Biochemist: The target is a DsrE family protein from Levilactobacillus, with this sequence: MKLGVILESKDPETVWNALRFGVAGLEAGHAVHLFLMGGGVELATAGNARYDVTGELTRFETAGGTVLACGTCLKNRHLPSSPDCPAGTMTDCVDLVVWADKTVTF

The binder is an antibody Fv, starting from: VH: EVQLVQSGAEVKKPGESLKISCKGSGYISDSLFFGWVRQMPGKGLEWMGMIFLRGSLTRYSPSFQGQVTISADKSITTAYLQWSSLKASDTAMYYCARNGVGGSPHGGAPWGQGTLVTVSS VL: DIVMTQTPLSSPVTLGQPASISCRSSQSFQNEALALLISWLQQRPGQPPRLLIYKLSYRLSGVPDRFSGSGAGTDFTLKISRVEAEDVGVYYCMQSLQGRPTFGGGTKVEIK

This is the structural model for those sequences.
């Protein structure tokens, strides 16, 4: 099954759980693609001692998950793109939804 | 930084068991996993499976499911690949690798030096 | 499983000249984010493989800028702009969709 995940929040627990959901999906044999928009583009700095977002992102990508971050949302926040979360467009987000069998938003 | 050091070459007869190892050394991140790759003489690379060290979660290639066992000892940061009964067709070089799935810049994506397994009568 | 087909099987190249290695997948990577699951490996003679390019086009630290990766859909390419003696070896494309990697059959680059 193909799972699309949209993350709109910078809340540490929400970001952490979105990534945990993605890892669980990949480990169950699904394809999982994650698109970050709004506050979600701050994923790289969202974690803390309780919610190890960096560790879960590493597990997600190592297990075969993919991540794109809304370029406009990054620009509006004066944030750079990175190899971990390359910049994408709203067209890429629409393409995610068309590709997916199911989508979820966090 | 993680380096992967594999156990030494093995010469075996058909029907014998074997367990080879891959030890992570150096600084270990909390998201370490081990993938196993076979390379038959003169052939390309074949993914066999992987294990997430943290949760002991294993995943096998369909071609190798039931043919080998992948396991780990978290306390010494070591993954294992084992056969209960070797065949001559198991003669190959076996690599462990951290980046067995998806490209990730974390840890530099190291490969072990390889373990040559020779199975002959 | 996704089959990765590499061409050519062997690429003899004059020193300083470009090389181009093609990899075709049995399934389309329709979304650009899914193309980020494409990697390229180098195996020099007598050595283990090493990662060169990850996420389609990103060079791993220490990889010379003469190596570049690109592609879309089913077609992916590794280019070496000016082949050097140290580039001799076998190159593999790899895909990792759904966490189940498969490799291309390999392309041997050699100096003629």
């Amino acid at each position: 099954m193909k799972l699309g995940v949209i993350l709109e929040s910078k809340d540490p627990e929400t970001v952490w759980n979105a990534l945990r959901f993605g890892v669980a999906g990949l480990e169950a044999g699904h394809a999982v693609h994650l698109f970050l928009m709004g506050g979600g583009v701050e994923l790289a700095t969202a974690g803390n001692a309780r919610y190890d977002v960096t560790g879960e992102l590493t597990r997600f990508e190592t297990a075969g998950g993919t991540v794109l971050a809304c370029g406009t949302c990054l620009k509006n926040r004066h944030l750079p793109s990175s190899p971990d979360c390359p910049a994408g467009t709203m067209t890429d987000c629409v393409d995610l939804v068309v590709w997916a069998d199911k989508t979820v938003t966090f | 930084e993680v380096q992967l050091v594999q156990s030494g070459a093995e010469v075996k007869k058909p029907g014998e068991s074997l367990k080879i190892s891959c030890k992570g050394s150096g600084y270990i991140s909390d998201s370490l996993f081990f993938g196993w790759v076979r390379q038959m003489p003169g052939k390309g690379l074949e993914w066999m499976g992987m294990i997430f060290l943290r949760g002991s979660l294993t995943r096998y290639s369909p071609s190798f499911q039931g043919q080998v066992t992948i396991s780990a000892d978290k306390s010494i940061t070591t993954a294992y690949l084992q056969w209960s009964s070797l065949k001559a067709s198991d003669t190959a070089m076996y690599y462990c690798a951290r980046n067995g799935v998806g490209g990730s810049p974390h840890g530099g994506a190291p490969w072990g030096q390889g373990t040559l397994v020779t199975v002959s009568s | 499983d996704i089959v990765m087909t590499q061409t050519p099987l062997s690429s003899p190249v004059t020193l300083g000249q470009p090389a181009s290695i093609s990899c075709r997948s049995s399934q389309s990577f329709q979304n650009e984010a899914l193309a980020l699951l494409i990697s390229w490996l180098q195996q020099r003679p007598g050595q283990p493989p090493r990662l060169l390019i990850y996420k389609l086009s990103y060079r791993l630290s220490g990889v010379p800028d003469r190596f570049s990766g690109s592609g879309a859909g089913t077609d992916f390419t590794l280019k070496i702009s000016r082949v050097e003696a140290e580039d001799v070896g076998v190159y593999y494309c790899m895909q990792s969709l759904q966490g189940r990697p498969t490799f291309g059959g390999g392309t041997k680059v050699e100096i003629k």

Where does it sit?

Structural biologist: On a patch of helices, strands and loops. The heavy chain lies mainly along the target helix bearing E56, R59 and T62, while the light chain reaches target H33, T66, L68 and P83. Numbering is sequential along each chain, not by an antibody scheme. The structures and the changes in binding are all computed, not measured.

Biochemist: The first step is light-chain A33S, where alanine rests against target H33 and L68. What does it do to binding?

Structural biologist: It impairs predicted binding. No reliable pose emerges, so I can only guess that a hydroxyl is unwelcome beside the target's leucine.

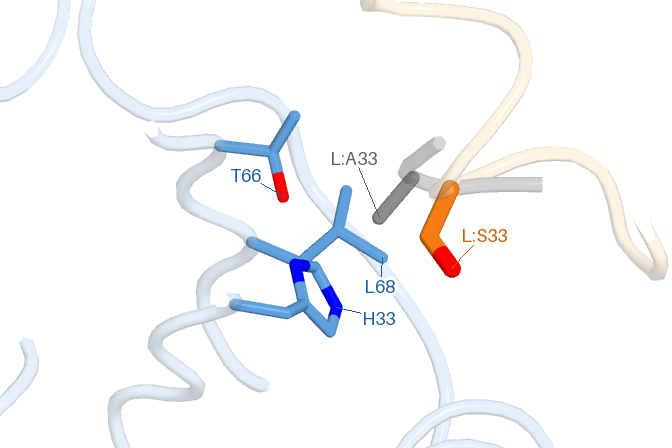
Light-chain A33S near target H33, T66 and L68, with the old side chain gray, the new one orange and target residues blue. The close-ups each come from a single predicted structure, whose polar contacts are dashed; the text follows the consensus of the predictions, so the two can differ.

Biochemist: Light-chain L37 touches target T66. Does L37F undermine what the starting design does well?

Structural biologist: Yes, the prediction is worse. Phenylalanine may be too bulky, but its placement is uncertain.

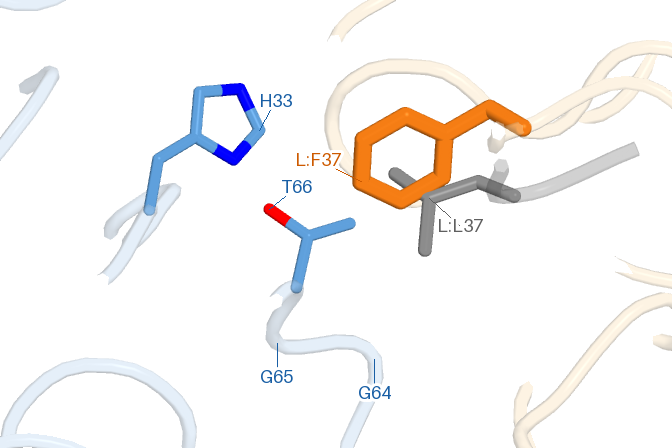
Light-chain L37F beside target H33, G64, G65 and T66.

Biochemist: Light-chain G99 has no consistent target contact. Does G99V favor binding or disfavor it?

Structural biologist: It disfavors it in the model. There is no dependable pose to explain why, though the loop may need glycine's backbone freedom.

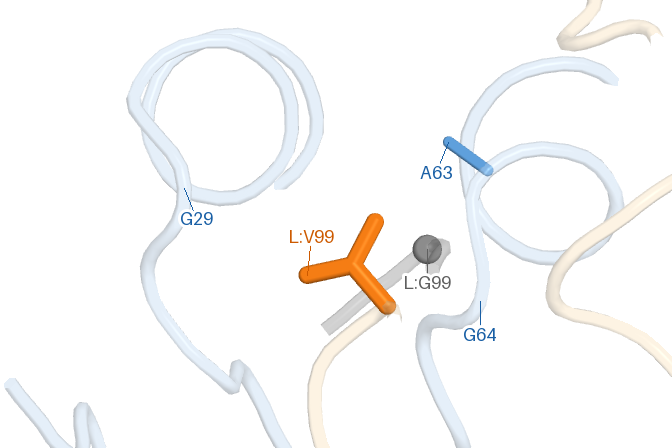
Light-chain G99V with target G29, A63 and G64.

Biochemist: Light-chain Q98 grazes target A31. Does Q98S make a better binder?

Structural biologist: No, it is predicted to be much the same, so the starting design stays. Serine also grazes target A31, while light-chain A33 loses contact with target H33. Glutamine's extra length seems to add little.

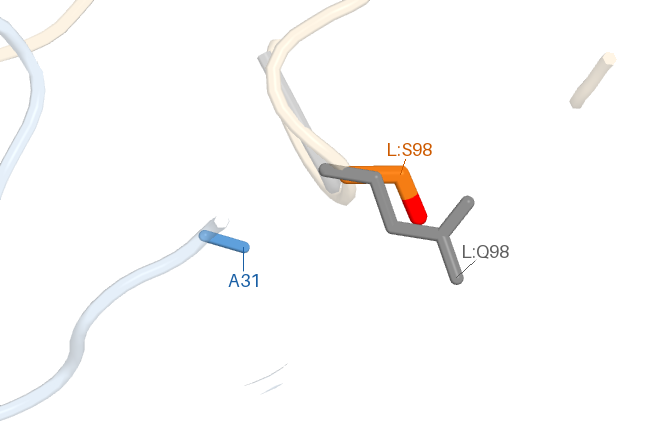
Light-chain Q98S near target A31, with the old binder laid onto the new pose.

Biochemist: Heavy-chain G55 makes no lasting contact with the target. Does G55D retain, exceed or fall short of the starting design's binding?

Structural biologist: It is predicted to exceed it, and becomes the best design so far. The aspartate forms a salt bridge with target R59, which probably drives the gain. The pose also shifts: heavy-chain M50 meets target T62 and heavy-chain F52 meets target R59, while hydrogen bonds to the target backbone at L26 and D84 go, as does heavy-chain H106's contact with target T58.

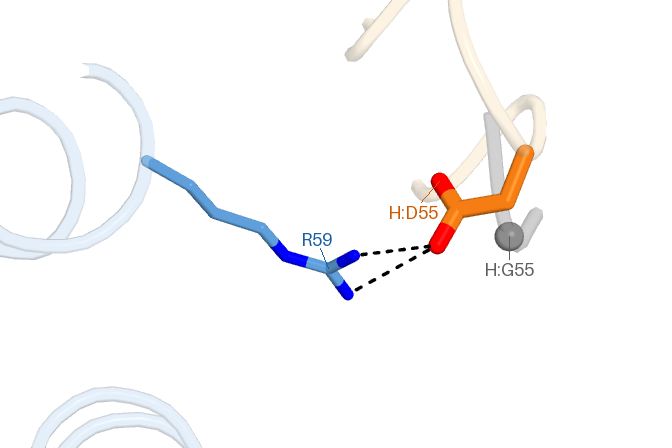
Heavy-chain G55D with target R59.

Biochemist: Light-chain L34 only brushes target W99. Would L34E be worth keeping?

Structural biologist: Yes, computed binding improves, and the swap carries forward. Glutamate lies against target H33. A polar partner for that histidine plausibly serves better than a leucine with little to bury itself against.

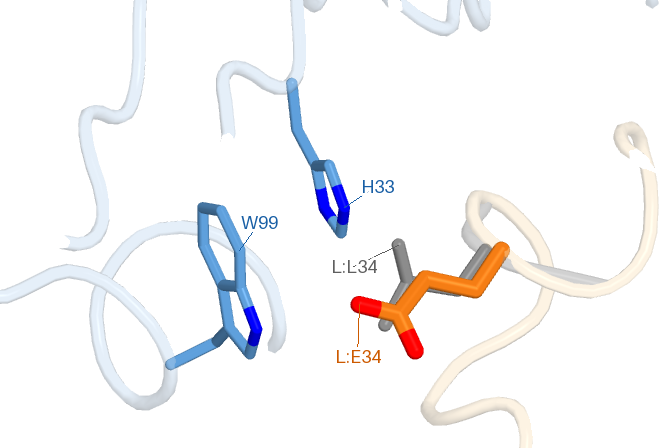
Light-chain L34E with target H33 and W99.

Biochemist: Light-chain Y54, in the framework, leans on target P83. What does Y54F do?

Structural biologist: It leaves predicted binding about unchanged, so tyrosine stays. Phenylalanine meets the same proline, suggesting that this contact doesn't need the hydroxyl.

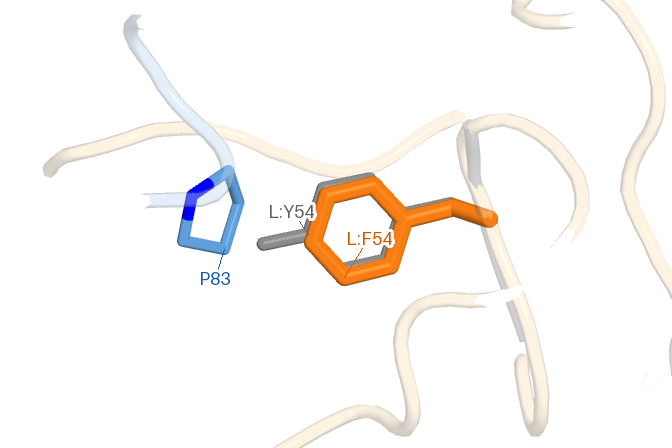
Light-chain Y54F beside target P83.

Biochemist: Light-chain L37 now touches target G64 and T66. In this setting, does L37F undermine the best design so far?

Structural biologist: Yes, predicted binding drops sharply. The ring reaches target G65 as well as G64 and T66, but more contact needn't mean a better fit. Glycines present mostly backbone, which probably cannot make room for a rigid ring.

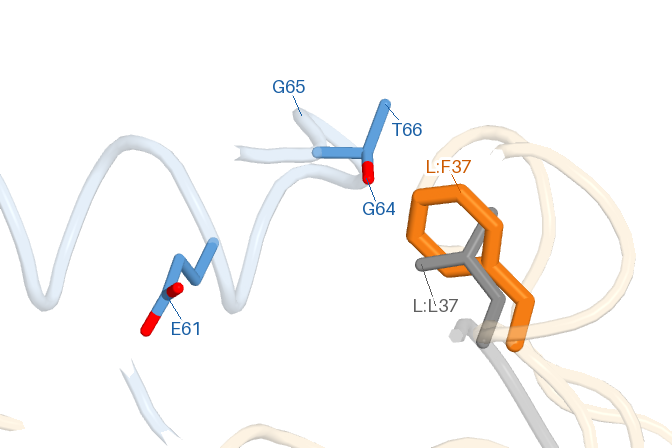
Light-chain L37F near target E61, G64, G65 and T66.

Biochemist: Heavy-chain H106 hydrogen-bonds to target D84. Does H106R favor binding or disfavor it?

Structural biologist: It favors it in the prediction, and is kept. Arginine lies against target L57 and forms salt bridges with target E61 and D84. Its reach and positive charge likely suit that acidic pair. Neighboring contacts rearrange too, with heavy-chain F33 trading target R59 for T58.

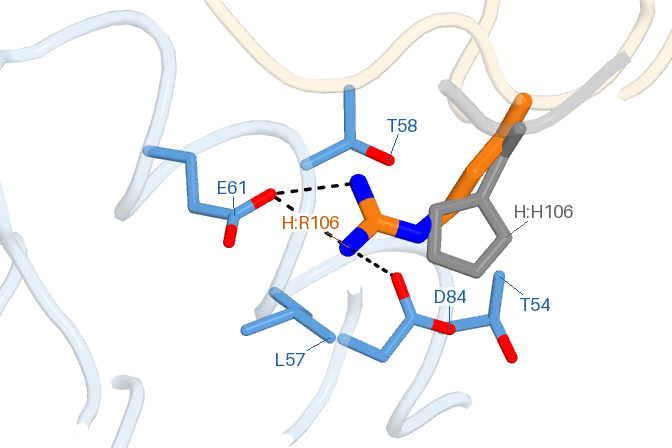
Heavy-chain H106R among target T54, L57, T58, E61 and D84.

Biochemist: Heavy-chain R59 hydrogen-bonds to the backbone of target T62 and touches target A63. Does R59P make a better binder?

Structural biologist: No, modelled binding hardly differs, and arginine stays. Proline keeps no steady hold on the target, so those contacts apparently contribute little overall.

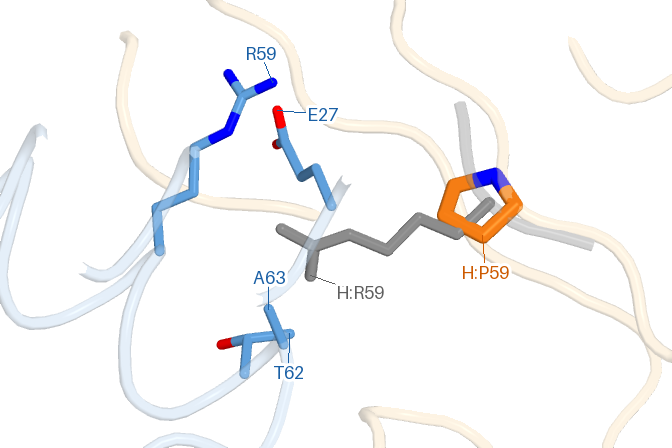
Heavy-chain R59P with target E27, R59, T62 and A63.

Biochemist: Light-chain L36 nestles against target L68 and P86. Does L36W retain, exceed or fall short of the binding of the best design so far?

Structural biologist: It is predicted to fall far short. Tryptophan touches both residues, but light-chain Q30 loses target W99, and light-chain E34 loses a hydrogen bond it has by now with target H33. The large ring may push the loop out of position.

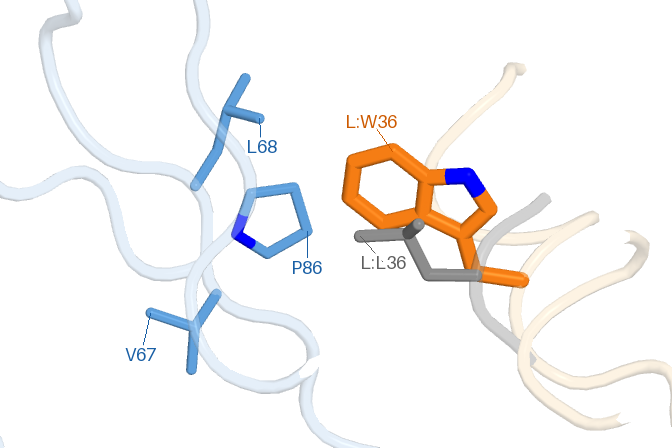
Light-chain L36W beside target V67, L68 and P86.

Biochemist: Would light-chain L36M, replacing that same leucine against target L68 and P86, be worth keeping?

Structural biologist: No, expected binding declines. Methionine keeps target P86 but not L68, which light-chain A33 picks up. The same contacts with target W99 and H33 disappear. Since both hydrophobic replacements lose ground, leucine's branched shape probably matters.

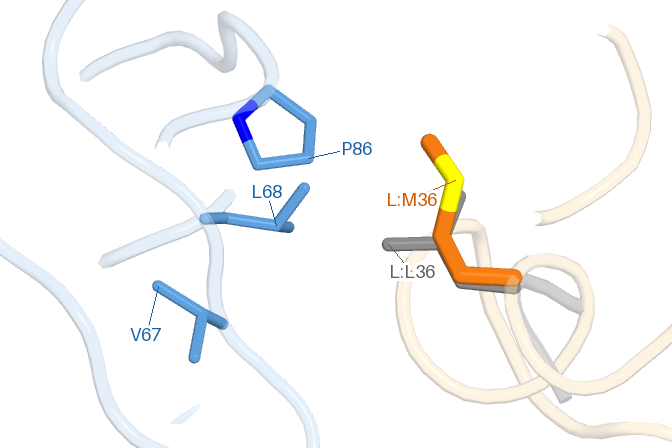
Light-chain L36M beside target V67, L68 and P86.

Biochemist: Heavy-chain M50 rests on target T62. What does M50S do to binding?

Structural biologist: Very little in the model, so methionine remains. Serine has no stable target contact, while heavy-chain S31 gains a hydrogen bond to target D52. Either that compensates or the methionine contact is minor.

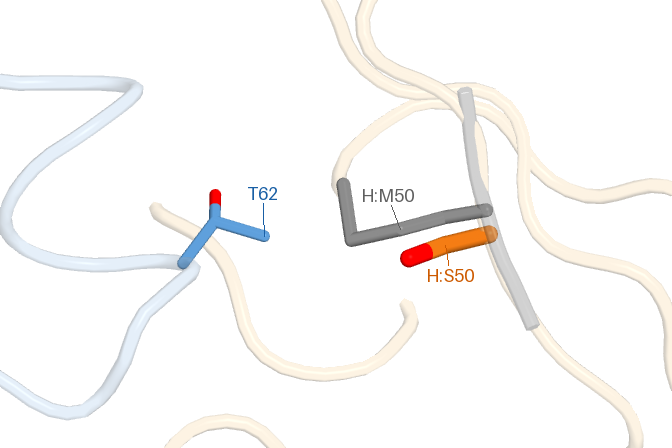
Heavy-chain M50S near target T62.

Biochemist: Heavy-chain F33 sits against target T58 and T62. Does F33A undermine the best design so far?

Structural biologist: No, it builds on it, with better predicted binding, and is adopted. Alanine only skims target T62, but heavy-chain L57 regains contact with target E27, and heavy-chain R59 again hydrogen-bonds to the backbone of target L26. Removing the ring may let the neighboring loop settle, even though heavy-chain D55 comes near the like charge of target E27.

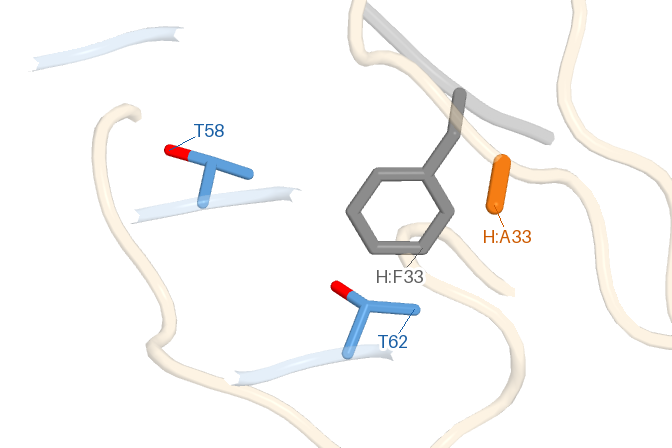
Heavy-chain F33A with target T58 and T62.

Biochemist: Heavy-chain S31 touches target G55 and T58, hydrogen-bonding to that glycine's backbone. Does S31Y favor binding or disfavor it?

Structural biologist: Neither, the prediction suggests, so serine stays. Tyrosine touches both residues without the hydrogen bond, and its larger surface may offset that loss.

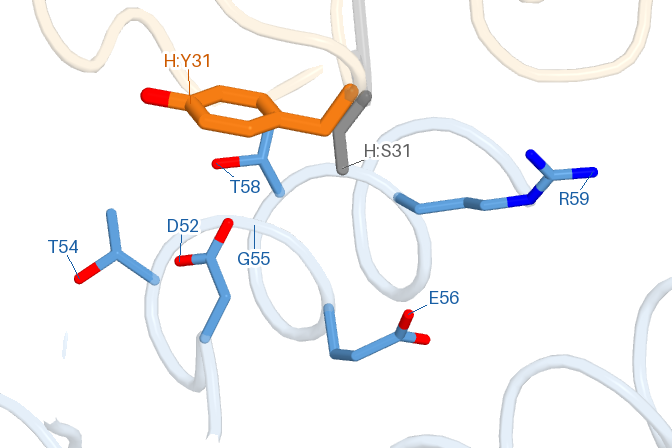
Heavy-chain S31Y among target D52, T54, G55, E56, T58 and R59.

Biochemist: Which design ranks highest overall?

Structural biologist: The one with heavy-chain F33A+G55D+H106R and light-chain L34E. It is predicted to bind far better than the start, and its interface is modelled with confidence. Its sequence is: VH: EVQLVQSGAEVKKPGESLKISCKGSGYISDSLAFGWVRQMPGKGLEWMGMIFLRDSLTRYSPSFQGQVTISADKSITTAYLQWSSLKASDTAMYYCARNGVGGSPRGGAPWGQGTLVTVSS VL: DIVMTQTPLSSPVTLGQPASISCRSSQSFQNEAEALLISWLQQRPGQPPRLLIYKLSYRLSGVPDRFSGSGAGTDFTLKISRVEAEDVGVYYCMQSLQGRPTFGGGTKVEIK

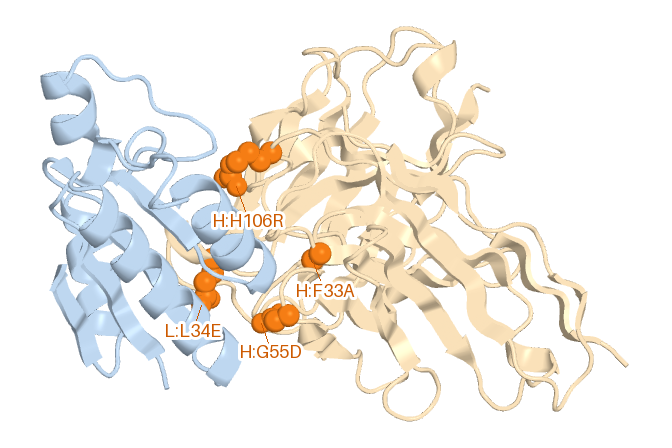
The whole final complex, with the target pale blue, the binder pale orange and side chains that differ from the start as orange spheres.

Biochemist: So what does this target want from a binder?

Structural biologist: The predictions favor matched charges and polar partners: aspartate at heavy-chain 55 for target R59, arginine at heavy-chain 106 for target E61 and D84, and glutamate at light-chain 34 for target H33. Heavy-chain R54 and light-chain K55 add salt bridges to target E56 and E61 respectively, though no step tests them.

They also favor modest size: leucine at light-chain 36 against target L68 and P86, leucine at light-chain 37 against target G64 and T66, and alanine over phenylalanine at heavy-chain 33. Heavy-chain 31, 50 and 59 and light-chain 54 and 98 tolerate the swaps tried, without gain.

The predictions argue against aromatic bulk at light-chain 36 or 37, and against methionine at light-chain 36. With less structural explanation, they also favor leaving light-chain A33 and G99 as they are.